# Fitting a minibinder against a strand and a helix

How does a small protein grip a surface that mixes greasy patches with charges? The site considered here, on molybdenum cofactor biosynthesis protein B, includes a strand rich in valine and a helix bearing alanines, glutamates and an arginine. A binder has to cover the nonpolar parts without stranding polar groups that would otherwise bond to water.

Target sequence: MEPLSAPGEVLIRTAVITCSNRSARGERADASGEVLAEALSTAGRTVVFRSVVADDVEEIRGALRAALAAGADVVVTTGGTGLTPTDVTPEAVAPLLEREIPGIAETIRAVSREKVPTSVLSRGVCGVIGRSLVLTLPGSPGGVRDGLAVLLPVLDHLIDQLHGGDHRAGGGV

Starting 79-residue minibinder: QDYVRKFAKNLEDPFNLTIKAFPREPGIYFVEVKQGKRRTTYFMLSKDKLDENGYFPIPVYYRDKDGKFKDAEIELKVD

Co-folded model of the target and the binder:
Amino acid sequence: MEPLSAPGEVLIRTAVITCSNRSARGERADASGEVLAEALSTAGRTVVFRSVVADDVEEIRGALRAALAAGADVVVTTGGTGLTPTDVTPEAVAPLLEREIPGIAETIRAVSREKVPTSVLSRGVCGVIGRSLVLTLPGSPGGVRDGLAVLLPVLDHLIDQLHGGDHRAGGGV
Amino acid sequence: QDYVRKFAKNLEDPFNLTIKAFPREPGIYFVEVKQGKRRTTYFMLSKDKLDENGYFPIPVYYRDKDGKFKDAEIELKVD
Repeated sequence: MEPLSAPGEVLIRTAVITCSNRSARGERADASGEVLAEALSTAGRTVVFRSVVADDVEEIRGALRAALAAGADVVVTTGGTGLTPTDVTPEAVAPLLEREIPGIAETIRAVSREKVPTSVLSRGVCGVIGRSLVLTLPGSPGGVRDGLAVLLPVLDHLIDQLHGGDHRAGGGV
Repeated sequence: QDYVRKFAKNLEDPFNLTIKAFPREPGIYFVEVKQGKRRTTYFMLSKDKLDENGYFPIPVYYRDKDGKFKDAEIELKVD
């Protein structure tokens, strides 16, 4: 597959992590994870890691560490961002973020609430670990699509900044 | 279908762990990690990452005998 990036740019590698007790046990199809992986691939962002984990802090952190070790520049999770007792994705991820990017998460909620007013209840977060972006999305296909609609237009610039920002051709990897 | 025999390093007390690689495109493979009824983890591996013996060093996570998640790097041979 040919990357669709500007000459001299490094291919952006992505990871998709689904956080769902039922999907992790094989009792439910991973619809939101499939939508997320497909949308990233269609946008030319190679998916190099994919995992389904339970709604468990240690499992989510383990998958996140594995995704980063696999070379993902962007890790996107889906599920576990609401207010039910099993929703723990923000608690798993937020303490590991070196720097938060609150504007991305806030914009996703703002965009989504125009169609789904309860989107303001989502506790999703966005931030940086090392040279990689981490974004947590809701567990619905609609929430995934809204999240990517906010992220994808700014993704190249964001990753370029994380990788140095001063070297467009051949730099910053 | 399994096309790969694995050699695992740095695994501590794995329980019901199965690791398989599937060809996707020429020179590119997905890796599936299962443990009991849990879990598929996929990595896209390129032949450019093979070591001198023809093995892929890949990150995995798994449960040990006490149920705790552990991280490891394994070497996976692709036939």

All structures and binding effects described here come from computation, not laboratory measurement. Each variant carries mutations in the binder and is compared with the parent, the best design so far. The starting design has no reliably modelled position on the target.

## 1. What do R38M, M44W and F69L do?

Binder Arg38 and Met44 lie in strand 4, and Phe69 in strand 6. None has dependable contacts yet.

Prediction: The modelled interface deteriorates. Placement stays uncertain, leaving no contacts to explain why.

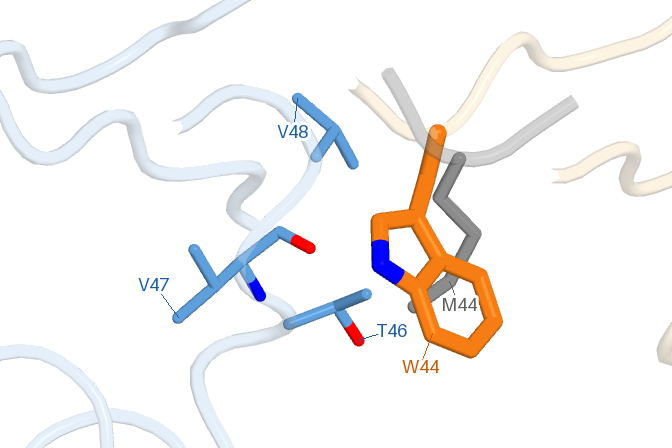
M44W near target Thr46, Val47 and Val48, with the old side chain gray, the new one orange and target residues blue. In every panel, a dashed line is a polar contact in that particular model; a bond that most other predictions lack is treated as absent in the text.

## 2. What happens with K49Q?

This removes the charge from binder Lys49, a loop residue with no established partner.

Prediction: Predicted affinity holds about level. The pose remains unresolved, and the parent stays.

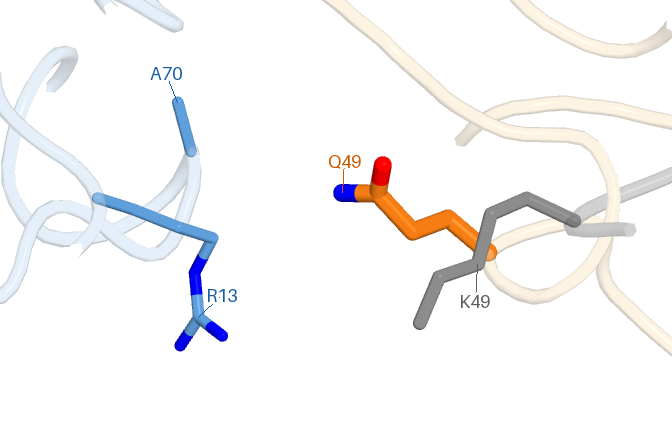
K49Q with target Arg13 and Ala70.

## 3. How do E25M, R38L and R39A fare?

Three charged binder residues become nonpolar: Glu25 in strand 2, and Arg38 and Arg39 in strand 4. Their contacts are unknown.

Prediction: Predicted affinity falls. With no trustworthy pose, the cause remains open.

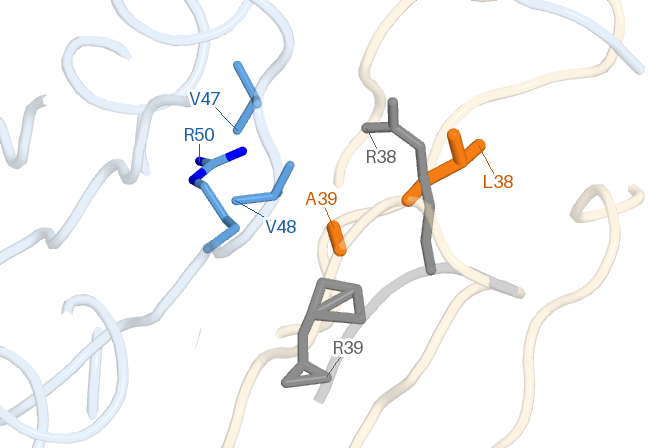
R38L and R39A near target Val47, Val48 and Arg50, with the old binder laid onto the new pose.

## 4. What does K49R do?

Binder Lys49, still without a known partner, keeps its charge but gains a broader tip.

Prediction: The modelled interface is essentially unchanged. Like glutamine, arginine here fails to settle the binder, so the parent stays.

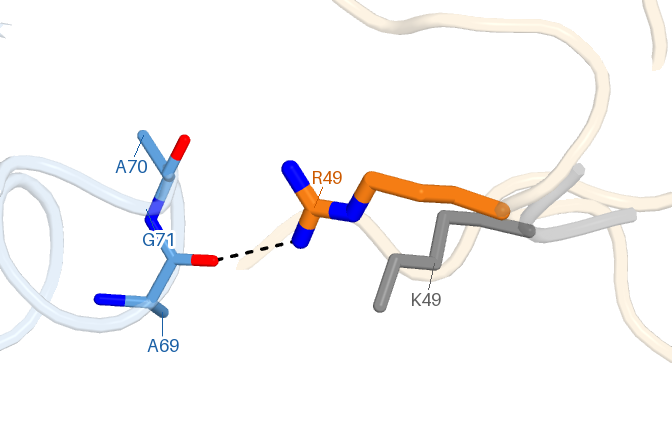
K49R near target Ala69, Ala70 and Gly71, with the old binder laid onto the new pose.

## 5. What comes of R38P, M44V and Y61T?

Binder strand 4 receives proline and valine, while Tyr61 in strand 5 loses its ring. None of the old residues has a reliable contact.

Prediction: The modelled interface deteriorates and placement remains uncertain. Proline may disturb the strand, since it lacks a backbone NH, but its effect is not isolated.

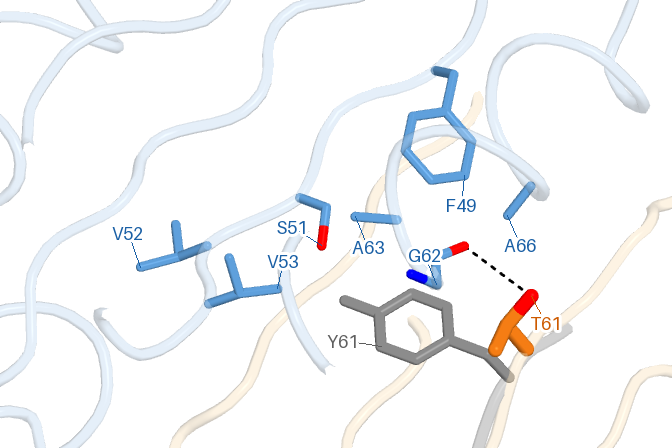
Y61T with target Phe49, Ser51, Val53, Gly62, Ala63 and Ala66.

## 6. What happens with F69I?

Binder Phe69, with no defined partner, trades its ring for a smaller, branched side chain.

Prediction: Predicted affinity rises, and this variant becomes the parent. A credible pose emerges, with Ile69 resting against target Glu58. Isoleucine suits strands and may fit the glutamate's hydrocarbon stem better than a ring does.

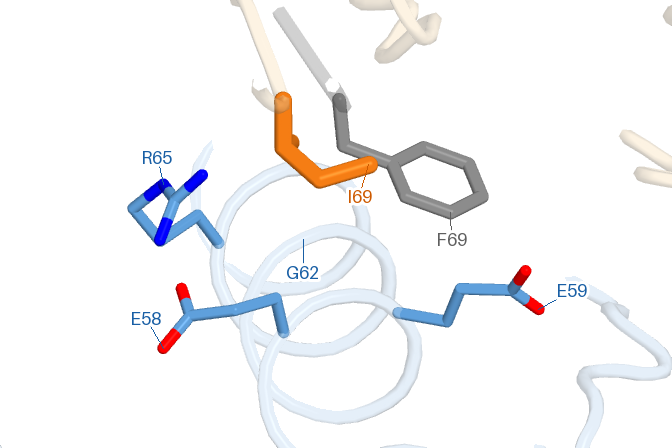
F69I with target Glu58, Glu59, Gly62 and Arg65.

## 7. What does M44F do?

Binder Met44 lies against target Val47 and Val48 and shares a backbone hydrogen bond with Val48.

Prediction: Predicted affinity falls sharply, and the pose is no longer reliable. A rigid ring probably fits poorly where flexible methionine lets the backbones meet.

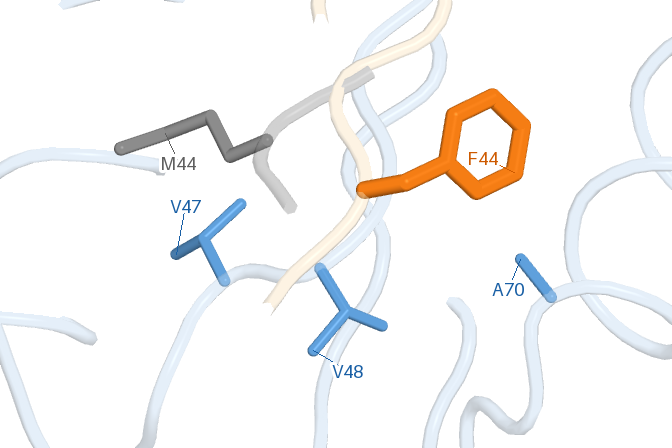
M44F with target Val47, Val48 and Ala70.

## 8. How do F43H, M44N and F56Y fare?

Binder Phe43 touches target Phe49, and Met44 covers target Val47 and Val48. Binder Phe56, in strand 5, has no lasting contact.

Prediction: The modelled interface improves greatly, and all three mutations carry forward. His43 packs against target Val48 and takes over its backbone hydrogen bond. Asn44 touches target Thr46 and hydrogen-bonds to the Val47 backbone, while Tyr56 still has no steady partner.

The backbone bond to target Val52 also passes from binder Thr40 to Arg39, which gives up a salt bridge to target Glu59. Strand 4 appears to slide by one residue. Polar side chains may suit this exposed backbone, though no single mutation can take the credit.

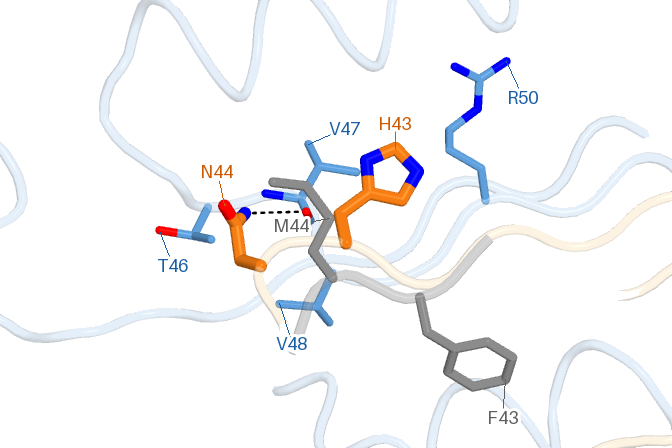
F43H and M44N with target Thr46, Val47, Val48 and Arg50, with the old binder laid onto the new pose.

## 9. What comes of H43Y, Y61L and R63E?

Binder His43 pairs with target Val48. Binder Tyr61 hydrogen-bonds to target Ser51 and touches Val53, Gly62 and Ala63. Binder Arg63, also in strand 5, forms salt bridges with target Asp56 and Glu59.

Prediction: Predicted affinity falls steeply, and no dependable pose survives. Leucine lacks tyrosine's hydroxyl, and glutamate would face two acids. Either could contribute, as could the larger ring at 43.

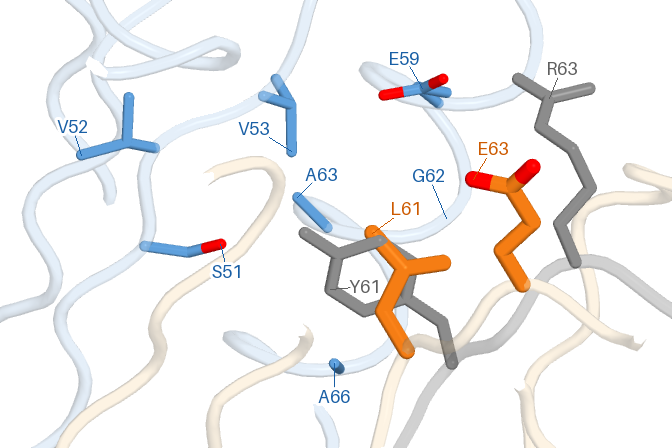
Y61L and R63E with target Ser51, Val53, Glu59, Gly62 and Ala63.

## 10. What happens with N44W?

Binder Asn44 sits against target Thr46 and hydrogen-bonds to the Val47 backbone.

Prediction: The modelled interface deteriorates severely, and placement becomes uncertain. Together with M44F, this suggests that position 44 has little room for aromatic bulk.

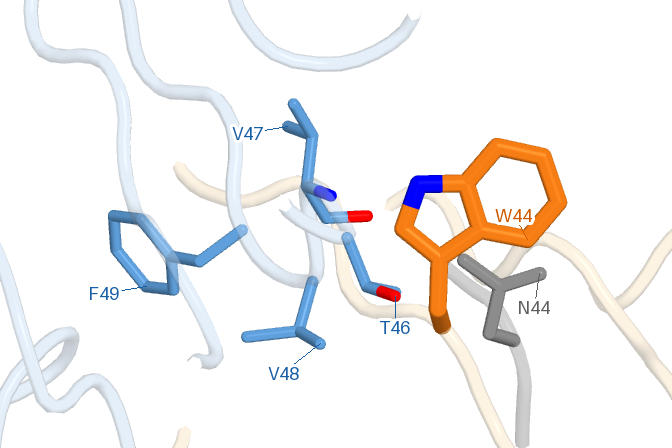
N44W with target Thr46, Val47, Val48 and Phe49, with the variant laid onto the parent's pose.

## 11. What do K37Q, R39D and K49A do?

Binder Lys37, in a loop, touches target Arg25 and hydrogen-bonds to its backbone. Binder Arg39 pairs with the target's Val52 backbone, while Lys49 sits near the like charge of target Arg13.

Prediction: There is a large fall in predicted affinity, with no credible pose left. Aspartate favors strands poorly and may unsettle the pairing, although the three effects cannot be separated.

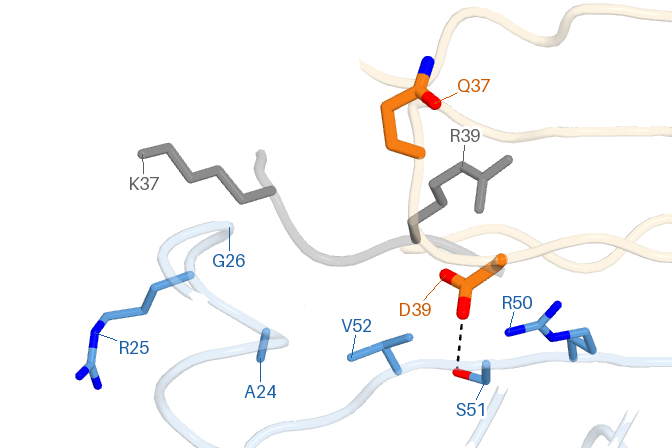
R39D and K37Q with target Ala24, Arg25, Arg50, Ser51 and Val52.

## 12. How do K37R, R38K and T41S fare?

Binder Lys37 contacts target Arg25, Arg38 forms a salt bridge with target Glu59, and Thr41 shares a backbone hydrogen bond with target Arg50.

Prediction: The modelled interface deteriorates. All these interactions persist, so the contacts do not account for the decline.

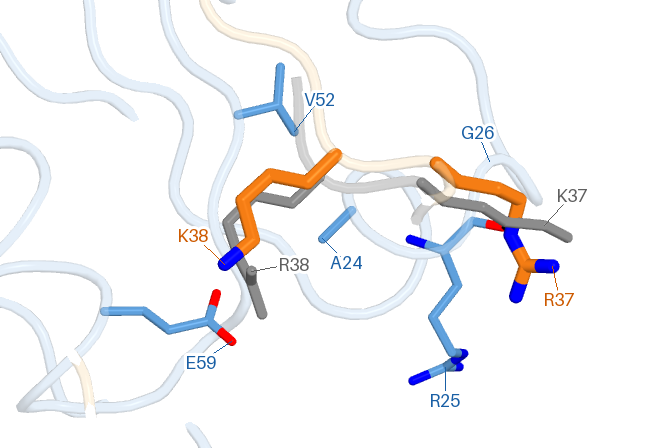
K37R and R38K with target Ala24, Arg25, Val52 and Glu59.

## 13. What comes of R39F, H43Y and P59N?

Binder Arg39 and His43 pair with the backbone of target Val52 and Val48, respectively. Binder Pro59, in strand 5, rests on target Ala69 and Ala70.

Prediction: Predicted affinity falls a long way, and the pose becomes unreliable. Polar asparagine may suit the alanine patch poorly. H43Y also appears in variant 9, but is never tested alone.

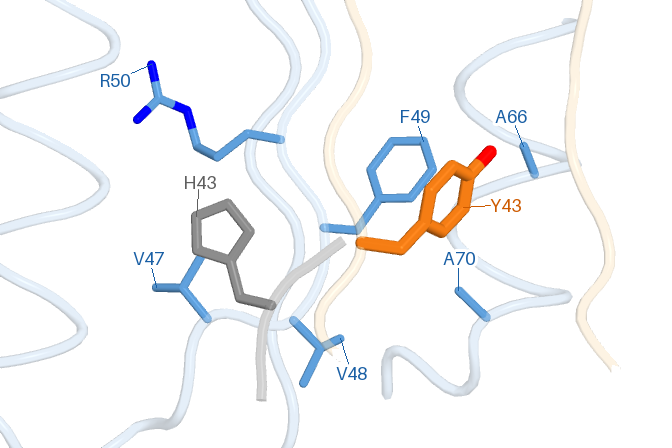
H43Y with target Val47, Val48, Phe49 and Arg50, with the variant laid onto the parent's pose.

## 14. What does R38K do by itself?

Binder Arg38 pairs its positive charge with target Glu59.

Prediction: Predicted affinity falls, even though Lys38 keeps the salt bridge and also packs against Glu59. Arginine's broader hydrogen-bonding group may matter beyond its charge, and this mutation could explain the decline in variant 12.

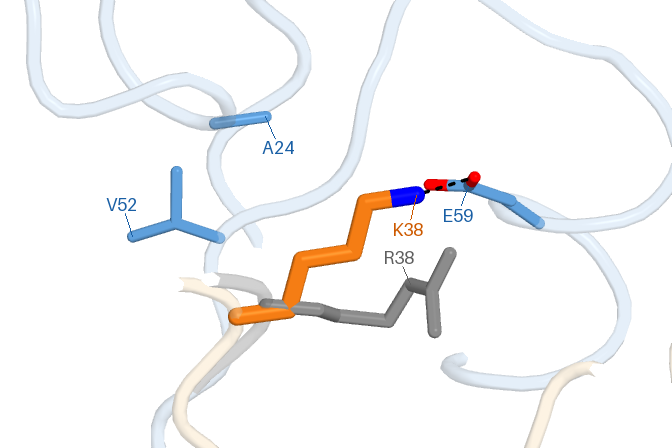
R38K with target Ala24, Val52 and Glu59.

## 15. What happens with R39L, Y42E and K49H?

Binder Arg39 bonds to the target's Val52 backbone, Tyr42 in strand 4 touches target Phe49, and Lys49 lies near target Arg13.

Prediction: The modelled interface improves, and all three mutations are kept. Leu39 has no steady contact, Glu42 shares a backbone hydrogen bond with target Arg50, and His49 only grazes target Arg13, Val48 and Ala70.

Binder Thr41 and His43 now cover target Phe49, suggesting another strand shift, while binder Lys37 no longer packs on target Arg25. The new alignment may help, as may reduced repulsion from Arg13, but neither is isolated.

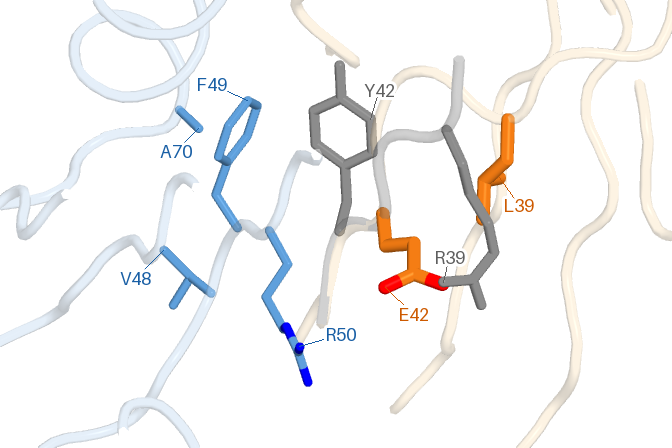
Y42E and R39L with target Val48, Phe49, Arg50 and Ala70.

## The resulting design

Variant 15 is the best overall, with a confidently modelled interface and a predicted affinity far above the start. It carries R39L, Y42E, F43H, M44N, K49H, F56Y and F69I.

Final sequence: QDYVRKFAKNLEDPFNLTIKAFPREPGIYFVEVKQGKRLTTEHNLSKDHLDENGYYPIPVYYRDKDGKIKDAEIELKVD

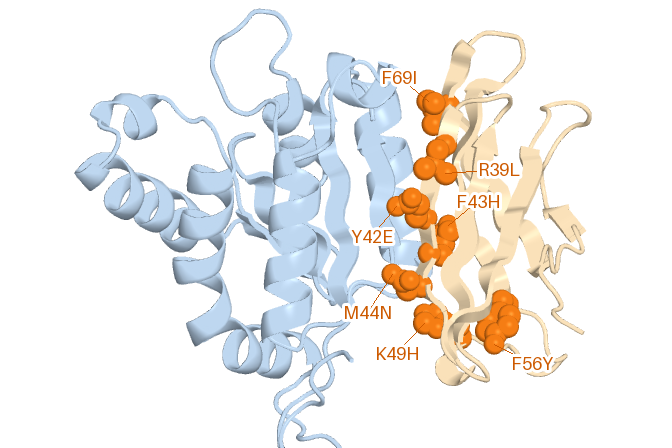
The final complex, with the target pale blue, the binder pale orange and the mutated side chains as orange spheres.

## What this target wants

The predictions favor a binder strand that pairs with the target's backbone, here through binder Glu42 to target Arg50 and binder Asn44 to target Val47 and Val48. Binder Thr40 bonds to target Ser51, while the modest side chains of Thr41 and His43 cover target Phe49.

Along the target helix, the models favor compact nonpolar groups: binder Pro59 on target Ala66, Ala69 and Ala70, and binder Ile69 on target Glu58 and Glu59. Binder Tyr61 lays a ring over target Gly62 and Ala63 while hydrogen-bonding to Ser51.

Complementary charges complete the predicted interface. Binder Arg38 and Arg63 meet target Glu59, with Arg38 also reaching the Val52 backbone and Arg63 reaching Asp56. Binder Asp48 and Asp71 pair with target Arg13 and Arg65, respectively.

The clearest things to avoid in these predictions are bulky aromatics at binder position 44, lysine in place of Arg38 and phenylalanine in place of Ile69. Tyrosine at 43, acids at 39 or 63, and removal of Pro59 or Tyr61 also look unfavorable, though that evidence comes only from combined mutations.